The starting design was an 89-residue minibinder set against a eukaryotic protein containing a 6-phosphogluconate dehydrogenase NADP-binding domain. It sat with its first strand paired to a target strand and its second helix lying across a largely hydrophobic surface next to it. All structures and binding outcomes here came from computer prediction, not from experiment.

Target sequence: MAPTRIGLAGLAVMGQNLALNVAEKDFPISVYNWTTSKVDETIERAKLERNLPVYGFHDPASFVNSVQKPRVIIMLVKAGSPVDQTIATLSAYMEKGDCIMDGGNE

Starting binder: EDLYKLPDLDEKILIIRPEMKNGELKVKKVEGVKNEKARKRLIEVFNKIFTEEERKELEKDGPEALFRIAETFILRRPEIKKILQGKKV

In silico complex, binder last:
Amino acid sequence: MAPTRIGLAGLAVMGQNLALNVAEKDFPISVYNWTTSKVDETIERAKLERNLPVYGFHDPASFVNSVQKPRVIIMLVKAGSPVDQTIATLSAYMEKGDCIMDGGNE
Amino acid sequence: EDLYKLPDLDEKILIIRPEMKNGELKVKKVEGVKNEKARKRLIEVFNKIFTEEERKELEKDGPEALFRIAETFILRRPEIKKILQGKKV
């Protein structure tokens, strides 16, 4: 997989829209979601919108490994347990110098 | 507590919860940096690297602000490190 500069975890409506907006600026972006059908939805939207450079991943290891070090991963998940679970899941594959940006409940 | 002992961005996984409020970029949480003075310094650095106009735009952007902050963090990481070390940029 080609390395990207930024990853995005969390693909509810706002996450999907952000990923597509970023890719529309010719900035390749890696995307991941716990519910993998949301990844498939995002990729399909990217294809329909002029084949935008959105790279979808179904597992967290492949997702993190696709993002160039030192990594920045944006997280857009529901507050509470999903935030903690997402951080724990992604942190298992991340290293010192990497960063998660928690965007809160949007 | 030593004002010259600044956090090393490469030392831990950083978890940053940015929030734009009342024209200021706030960082509500910085996990991986336990020293309160170092945490406050990191927040100051994030607020310093954006101009007043950029902060106003970020307040309006919603999720797009997260991308712009992330992009700034990547592109200006050497500058951020210098500011954290007490060096001029």
């Amino acid at each position: 997989m080609a390395p990207t500069r930024i990853g995005l975890a969390g693909l509810a409506v706002m996450g999907q829209n952000l990923a597509l907006n970023v890719a529309e600026k010719d900035f390749p972006i890696s995307v991941y979601n716990w519910t993998t059908s949301k990844v498939d939805e995002t990729i399909e939207r990217a294809k329909l919108e002029r084949n935008l450079p959105v790279y979808g991943f179904h597992d967290p290891a492949s997702f993190v490994n696709s993002v160039q070090k030192p990594r920045v991963i944006i997280m857009l998940v529901k507050a509470g347990s999903p935030v903690d679970q997402t951080i724990a899941t992604l942190s298992a594959y991340m290293e010192k110098g990497d960063c998660i940006m928690d965007g809160g409940n949007e | 507590e030593d004002l010259y002992k600044l956090p090393d961005l490469d030392e831990k996984i950083l978890i940053i919860r940015p929030e734009m409020k009342n024209g200021e970029l706030k960082v509500k949480k910085v996990e991986g940096v336990k020293n309160e003075k170092a945490r406050k310094r990191l927040i100051e650095v994030f607020n310093k690297i954006f101009t007043e106009e950029e902060r106003k735009e970020l307040e309006k952007d919603g999720p797009e602000a997260l991308f712009r902050i992330a992009e700034t963090f990547i592109l200006r990481r050497p500058e951020i490190k210098k500011i954290l070390q007490g060096k001029k940029v």

Along the strand and the loop before it, binder K12, L14 and I16 made backbone hydrogen bonds with target G97, D98, I100 and D102. Binder I13 and I15 leaned on target M94 and I87, respectively, and binder R17 formed a salt bridge with target D102. On the helix, binder P63 met target M14, binder F67 rested among target I6, V22 and F27, and binder F73 covered target V72, C99 and M101. Each variant was built on the baseline, meaning the best design up to that point, and compared with it. All mutations were in the binder.

The first variant carried E11D and P63L, and its predicted binding was reduced. Position 11 only grazed target K96 with either acid. Leucine at 63 kept the contact with target M14 and added target L18, so the contacts offered no obvious reason for the decline. The starting design remained the baseline.

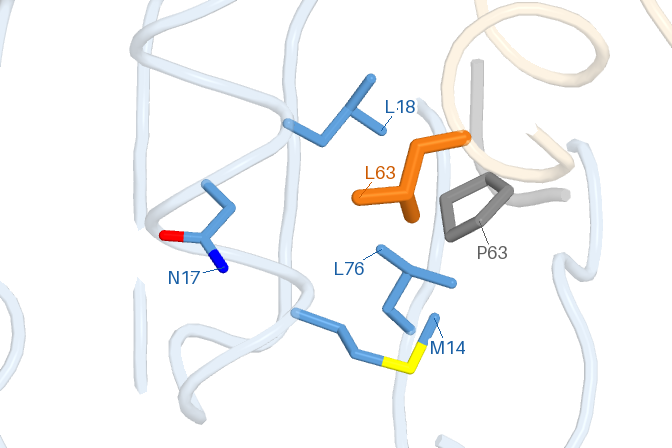
P63L near target M14, N17, L18 and L76, with the old side chain in gray, the new one in orange and target residues in blue. Here and below, any dashes link polar atoms that lie close in one sampled model; the description keeps to bonds found in a majority of the models.

With I16Q and R17K, predicted affinity fell sharply, and the model could not place the binder reliably. Binder I16 had lain against target C99 while its backbone bonded to target I100 and D102, and binder R17 had supplied the salt bridge. A polar glutamine may have suited that greasy spot poorly, and lysine offers fewer hydrogen bonds than arginine, but the two effects could not be separated.

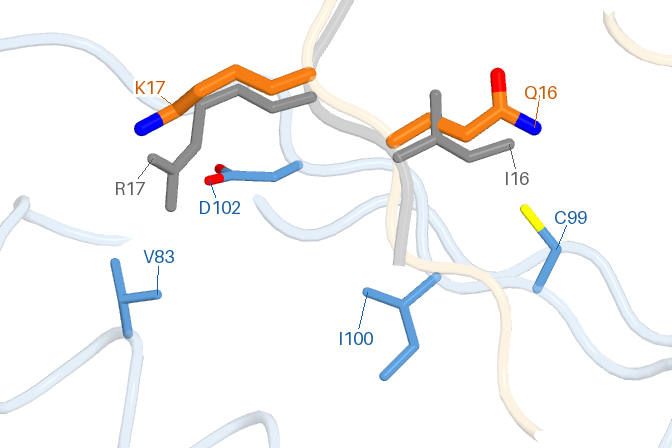
I16Q and R17K with target V83, C99, I100 and D102.

L14E with I15V was far inferior by the score, and here too the binder's position was uncertain. The original leucine had touched target C99, and the isoleucine had reached target I87. Adding a charge while trimming a hydrophobic neighbor plausibly unsettled the paired strand.

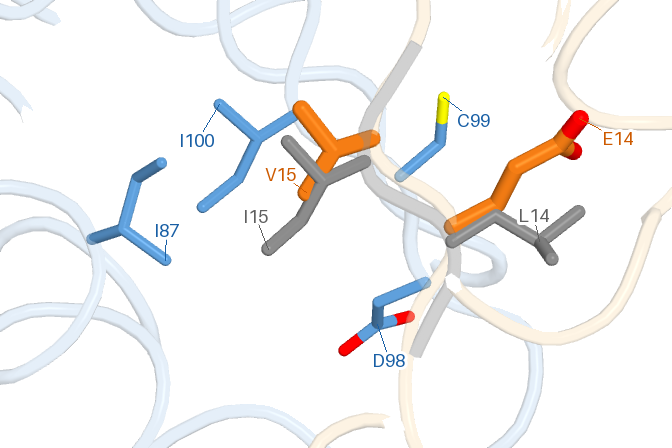
L14E and I15V beside target I87, D98, C99 and I100.

The variant combining D2N and E11D was expected to be a stronger binder. Position 2 had no lasting contact with the target before or after, and D11 skimmed target K96 as E11 had, so neither site explained the gain. Elsewhere, binder E64 gained a hydrogen bond to target N21 and binder E71 met target F27, while binder R17 lost its bridge to target D102 and binder L66 left target L76. Both mutations entered the baseline. Since E11D also appeared in the first variant, P63L became the likelier cause of that earlier loss.

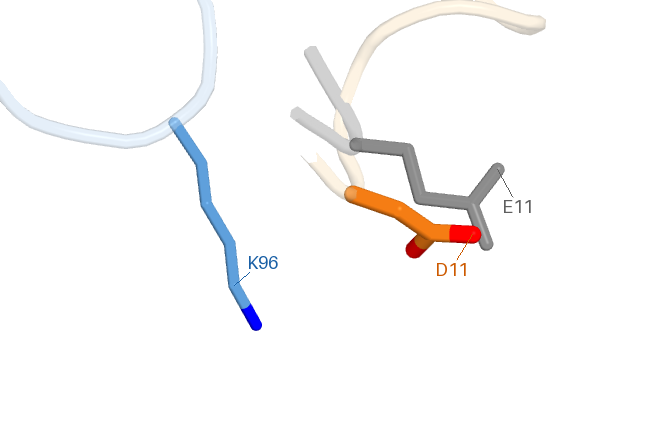
E11D next to target K96.

K29R and F67N greatly reduced predicted binding, leaving no trustworthy model of the complex. Binder K29, on the second strand, had made no consistent contact, whereas binder F67 had filled the space among target I6, V22 and F27. Putting a small polar amide in that hydrophobic pocket seemed the more probable cause.

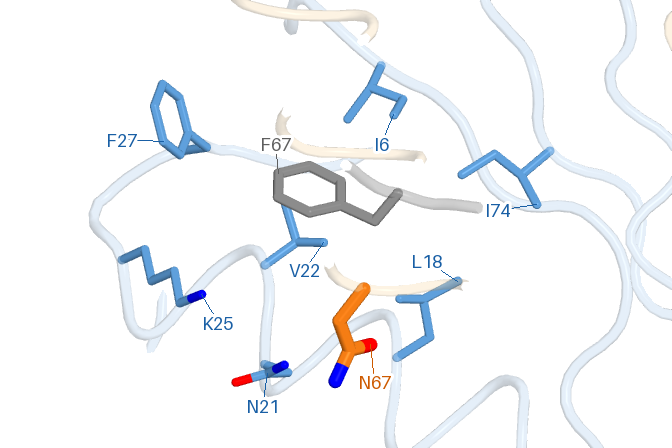
F67N among target I6, L18, V22, F27 and I74.

Predicted affinity fell with R17K and P18L. In this baseline, binder R17 lay against target D102 and bridged to target E106, but lysine only brushed D102. Leucine at 18 gained a backbone hydrogen bond to target D102, which proline, lacking an amide hydrogen, cannot donate. That gain may have been outweighed by the lost salt bridge and the loss of the bond between binder E64 and target N21.

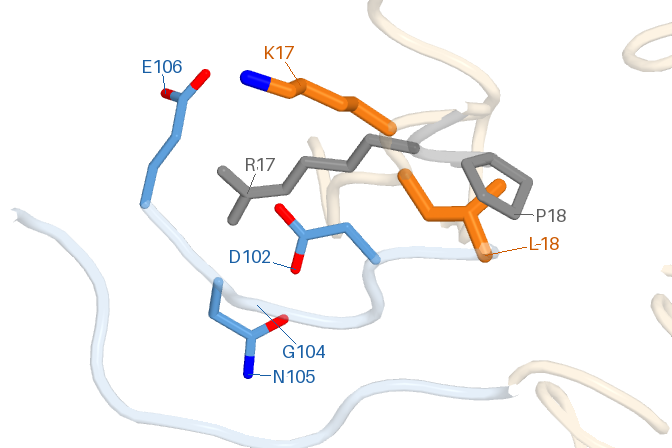
R17K and P18L near target D102, G104, N105 and E106.

A variant with K12E and F67V was inferior by the score. Position 12 kept its backbone bond to target G97 despite the charge reversal. Valine at 67 touched target L18 and V22 but no longer reached target I6 or F27, suggesting that it was too small to span the pocket.

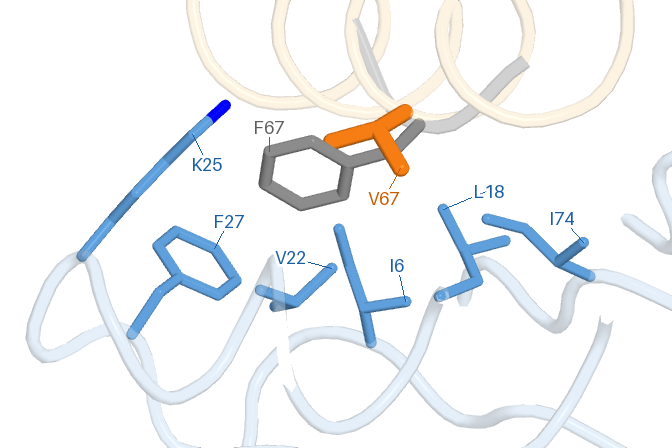
F67V with target I6, L18, V22 and F27.

D10Q and L14A gave what was expected to be a much weaker binder. Glutamine at 10 gave up a marginal contact with target K96. Alanine at 14 preserved the backbone bonds to target D98 and I100 but lost target C99, and binder F73 came away from target M101. Poorer packing beside the strand may have contributed, although binder R17 regained its bridge to target D102.

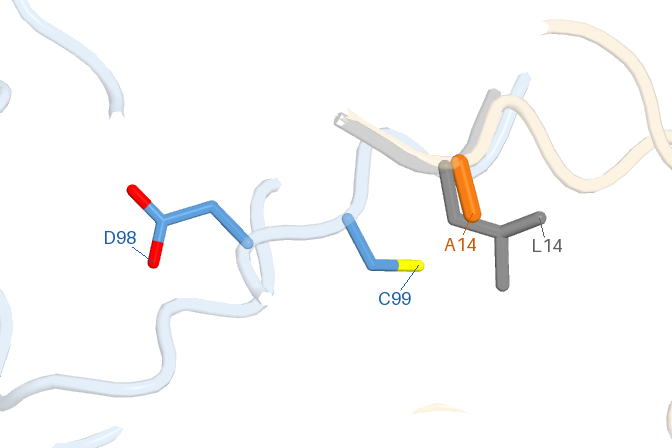
L14A beside target D98 and C99.

Pairing K12E with P18F improved predicted binding. E12 held the same backbone bond to target G97. Where proline had hardly met target D102, phenylalanine bonded to its backbone and also lay against target M101, a flexible, nonpolar partner well suited to an aromatic ring. Binder R17 gained a bridge to target D84 and binder F67 reached target I74, though the contacts of binder E64 with target N21, binder A70 with target M101 and binder E71 with target F27 lapsed. The contacts pointed toward P18F, without isolating it, and both mutations were carried forward.

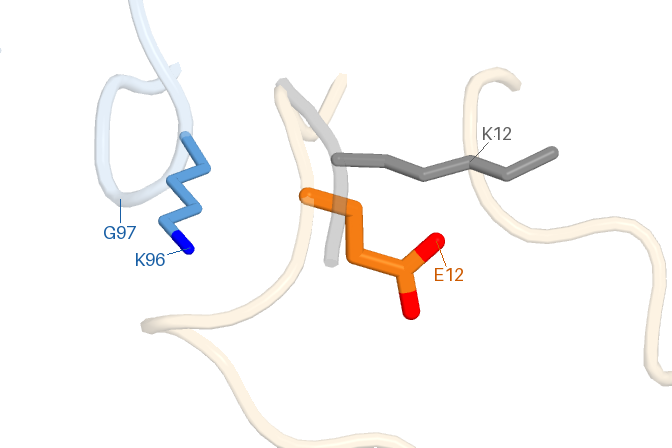
K12E near target K96 and G97.

I15V and F67Y lowered predicted affinity. Valine at 15 still touched target I87 and I100. Tyrosine at 67 kept target I6 and V22 but lost target F27 and I74, and binder P63 lost target L18. The added hydroxyl may have been awkward in such a nonpolar pocket.

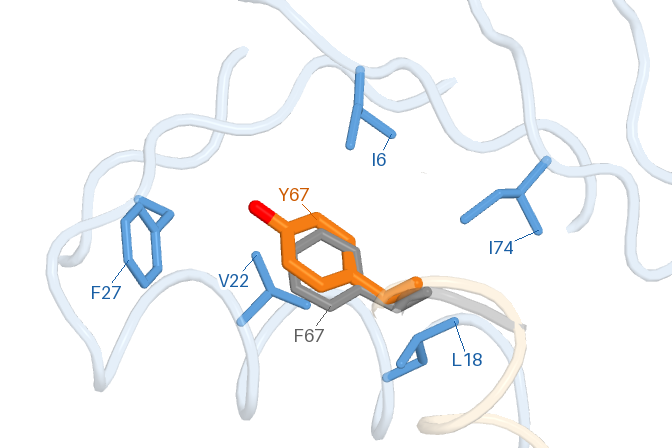
F67Y among target I6, L18, V22, F27 and I74.

Predicted binding was greatly reduced by L14Y and F18Q. Tyrosine at 14 reproduced the leucine's contacts. Glutamine at 18 kept the backbone bond to target D102 but not the contact with target M101, which hinted that the bond alone did not account for the phenylalanine's value. The bridge from binder R17 to target D84 also disappeared, as did the contact between binder F67 and target I74.

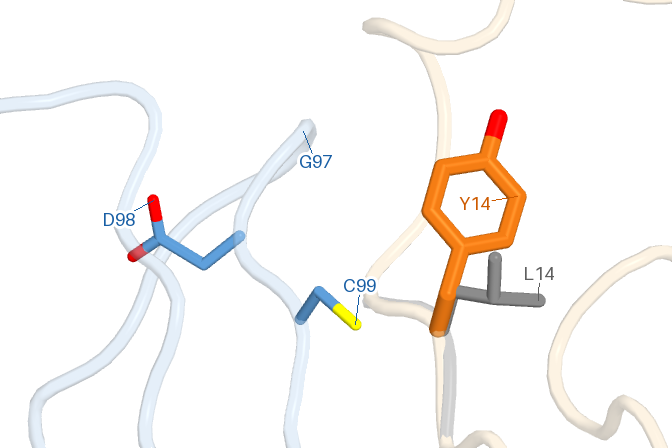
L14Y with target G97, D98 and C99.

The F67I and A70V variant was far inferior by the score. Isoleucine at 67 retained target V22 and F27 and met target K25, but lost target I6 and I74. Valine at 70 touched target I6, where alanine had touched target I74. Farther along the helix, the binder's own I74 lost target R5 and I6, and binder P63 lost target M14, as though the two branched side chains had shifted the whole helix.

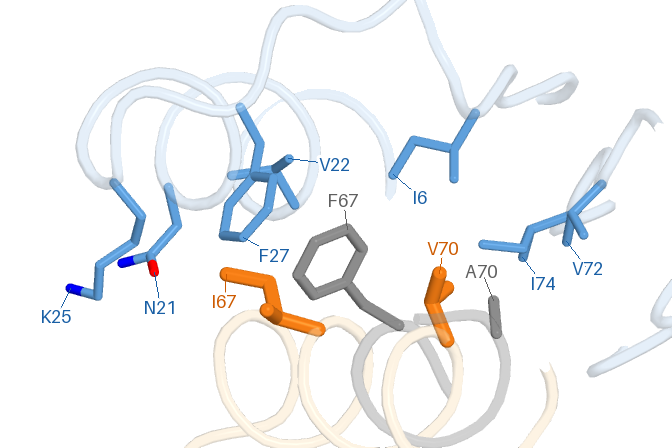
F67I and A70V near target I6, V22, K25, F27 and I74.

With I13P and P63V, predicted affinity dropped steeply. Proline at 13 kept target M94 but traded target E95 for S91 and D98, and neighboring binder E12 lost its backbone bond to target G97. Proline's constrained backbone may have distorted the approach to the strand. Valine at 63 kept target M14 and exchanged target L18 for L76, so either site could have contributed.

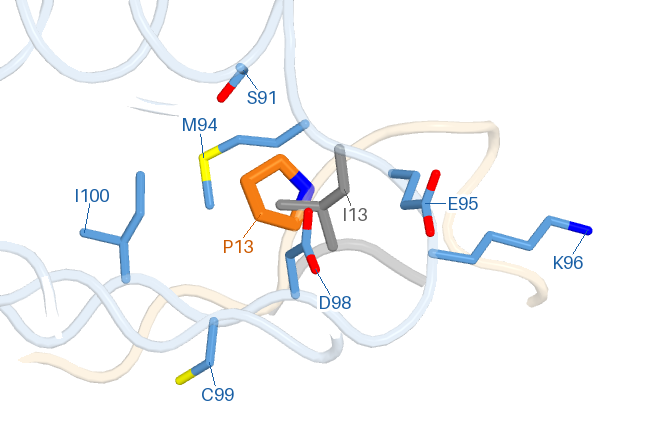
I13P beside target S91, M94, E95 and D98.

E1D together with E12Y was expected to be a much stronger binder. Position 1 stayed clear of the target, and tyrosine at 12 made the same backbone bond to target G97 as glutamate. Elsewhere, binder R17 traded its packing against target D102 for a salt bridge, binder E64 recovered its bond to target N21, and binder I16 lost target C99. The restored polar contacts may have helped, but nothing at the mutated sites explained so large a gain. This variant became the baseline.

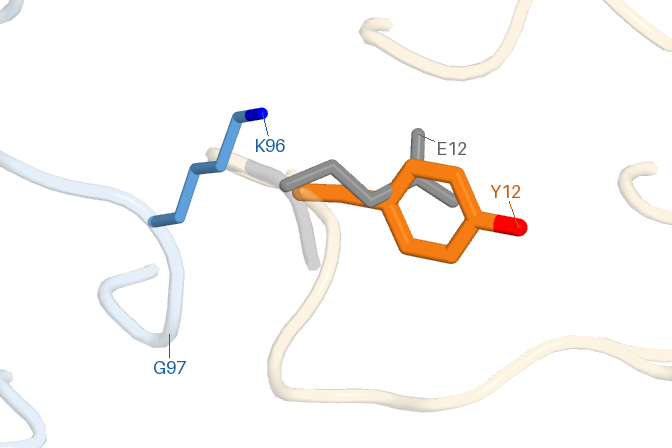
E12Y next to target K96 and G97.

I13Y and L14K cut predicted binding substantially. Tyrosine at 13 spread over target S91, M94, D98 and I100 while leaving target E95, and lysine at 14 kept the backbone bonds. Binder F67 lost target I74. The broader contact at 13 brought no net benefit, perhaps because the ring fitted poorly or the neighboring charge was costly.

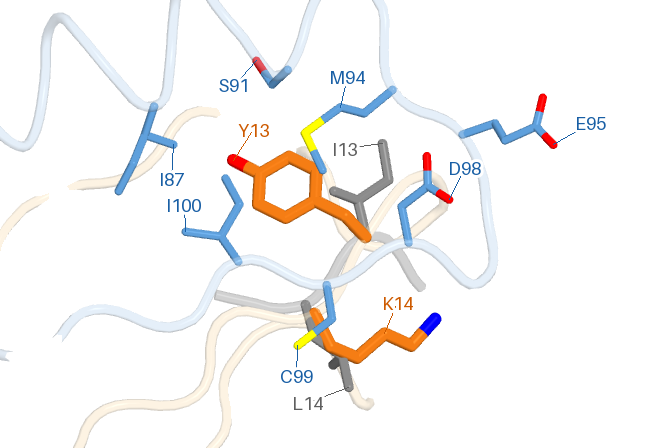
I13Y and L14K with target S91, M94, E95, D98, C99 and I100.

F18L with R77Y was much inferior by the score. Leucine at 18, like glutamine earlier, bonded to the backbone of target D102 without reaching target M101. Tyrosine at 77 stayed against target P70 but lost the hydrogen bond that arginine's long side chain had made to the backbone of target G97. Each mutation removed an interaction, and both may have mattered.

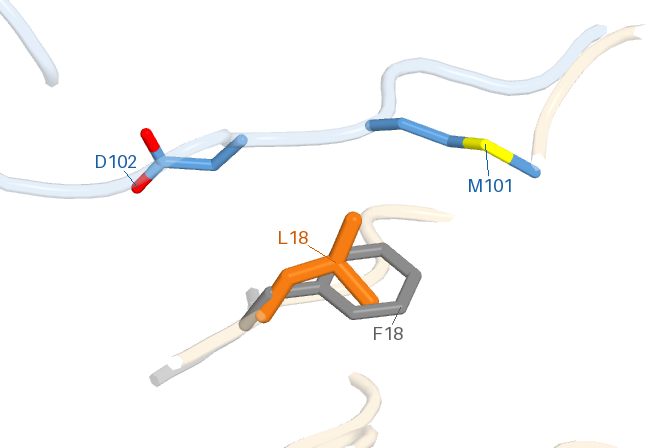
F18L near target M101 and D102.

Predicted affinity fell a long way with L14E and I69V. Glutamate at 14 kept the backbone bonds and even touched target C99, and valine at 69 still met target M101. Binder F67 again lost target I74, but the contacts explained little. An acid close to target D98 may have been unfavorable.

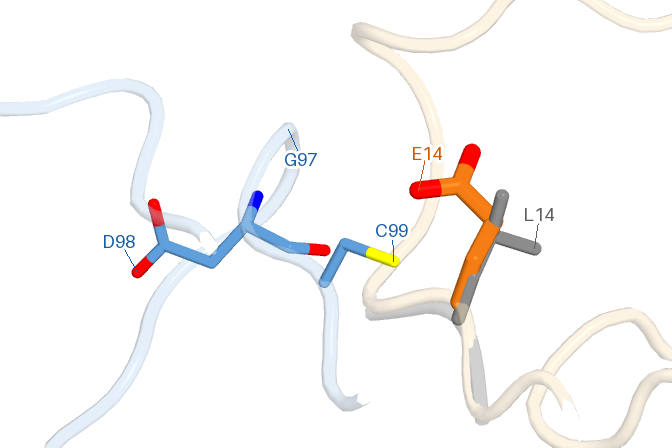
L14E beside target G97, D98 and C99.

The variant bearing Y12K and L14I was expected to be a far weaker binder. Lysine at 12 only skirted target E95, K96 and G97 and lacked the backbone bond, although lysine had made that bond in the starting design. Isoleucine at 14 kept its backbone bonds and touched target C99. Binder I13 moved off target E95, and the links from binder R17 to target D84 and binder E64 to target N21 were lost, suggesting a shift that reached well beyond the loop.

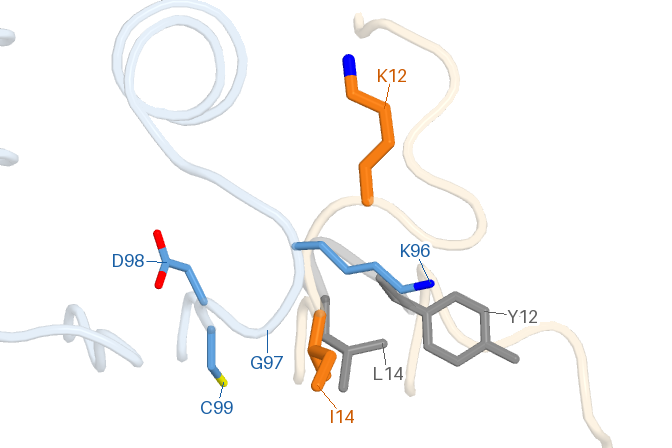
Y12K and L14I with target K96, G97, D98 and C99.

For I13F and F67W, predicted binding was sharply reduced. Phenylalanine at 13 behaved much like tyrosine, leaving target E95 for S91, D98 and I100. Tryptophan at 67 touched target V22, K25 and F27 but lost target I6 and I74, possibly because it was too bulky to settle into the pocket. Binder R17 also lost its bridge to target D84.

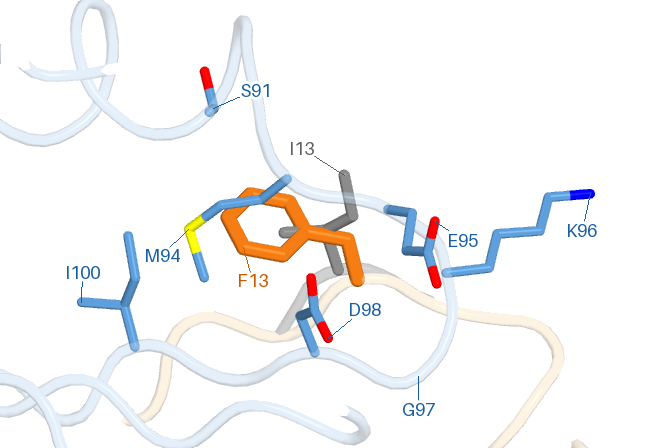
I13F near target S91, M94, E95, D98 and I100.

The best design overall was the baseline established by E1D and E12Y. It differed from the start by E1D, D2N, E11D, K12Y and P18F, was expected to be a much stronger binder, and had a confidently modelled interface.

Final binder: DNLYKLPDLDDYILIIRFEMKNGELKVKKVEGVKNEKARKRLIEVFNKIFTEEERKELEKDGPEALFRIAETFILRRPEIKKILQGKKV

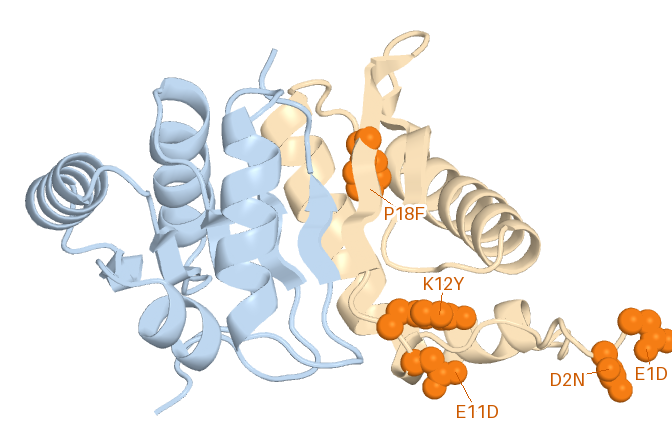
The whole final complex, with the target in pale blue, the binder in pale orange and side chains that differ from the start as orange spheres.

Because mutations always came in pairs, the preferences at single positions remained inferences. The predictions favored a binder whose positions 12, 14, 16 and 18 paired through the backbone with target G97, D98, I100 and D102. Along that stretch they favored tyrosine at 12, isoleucines at 13, 15 and 16, leucine at 14, arginine at 17 to reach target D84 and D102, and phenylalanine at 18 to cover target M101. Every variant replacing binder L14 fared much worse, even with the backbone bonds intact, as did those with proline or an aromatic ring at 13.

On the helix, the predictions favored phenylalanine at 67, in the pocket formed by target I6, V22, F27 and I74, and every variant with a smaller, larger or more polar residue there lost ground. Around it, the favored design kept proline at 63, alanine at 70 and hydrophobic side chains at 66, 69, 73 and 74. At the edges, binder E64 met target N21 and K25, and binder R77 bonded to target G97. The changes to avoid were those that put polar groups into the hydrophobic surfaces, disturbed the strand pairing or removed either of those two arginines.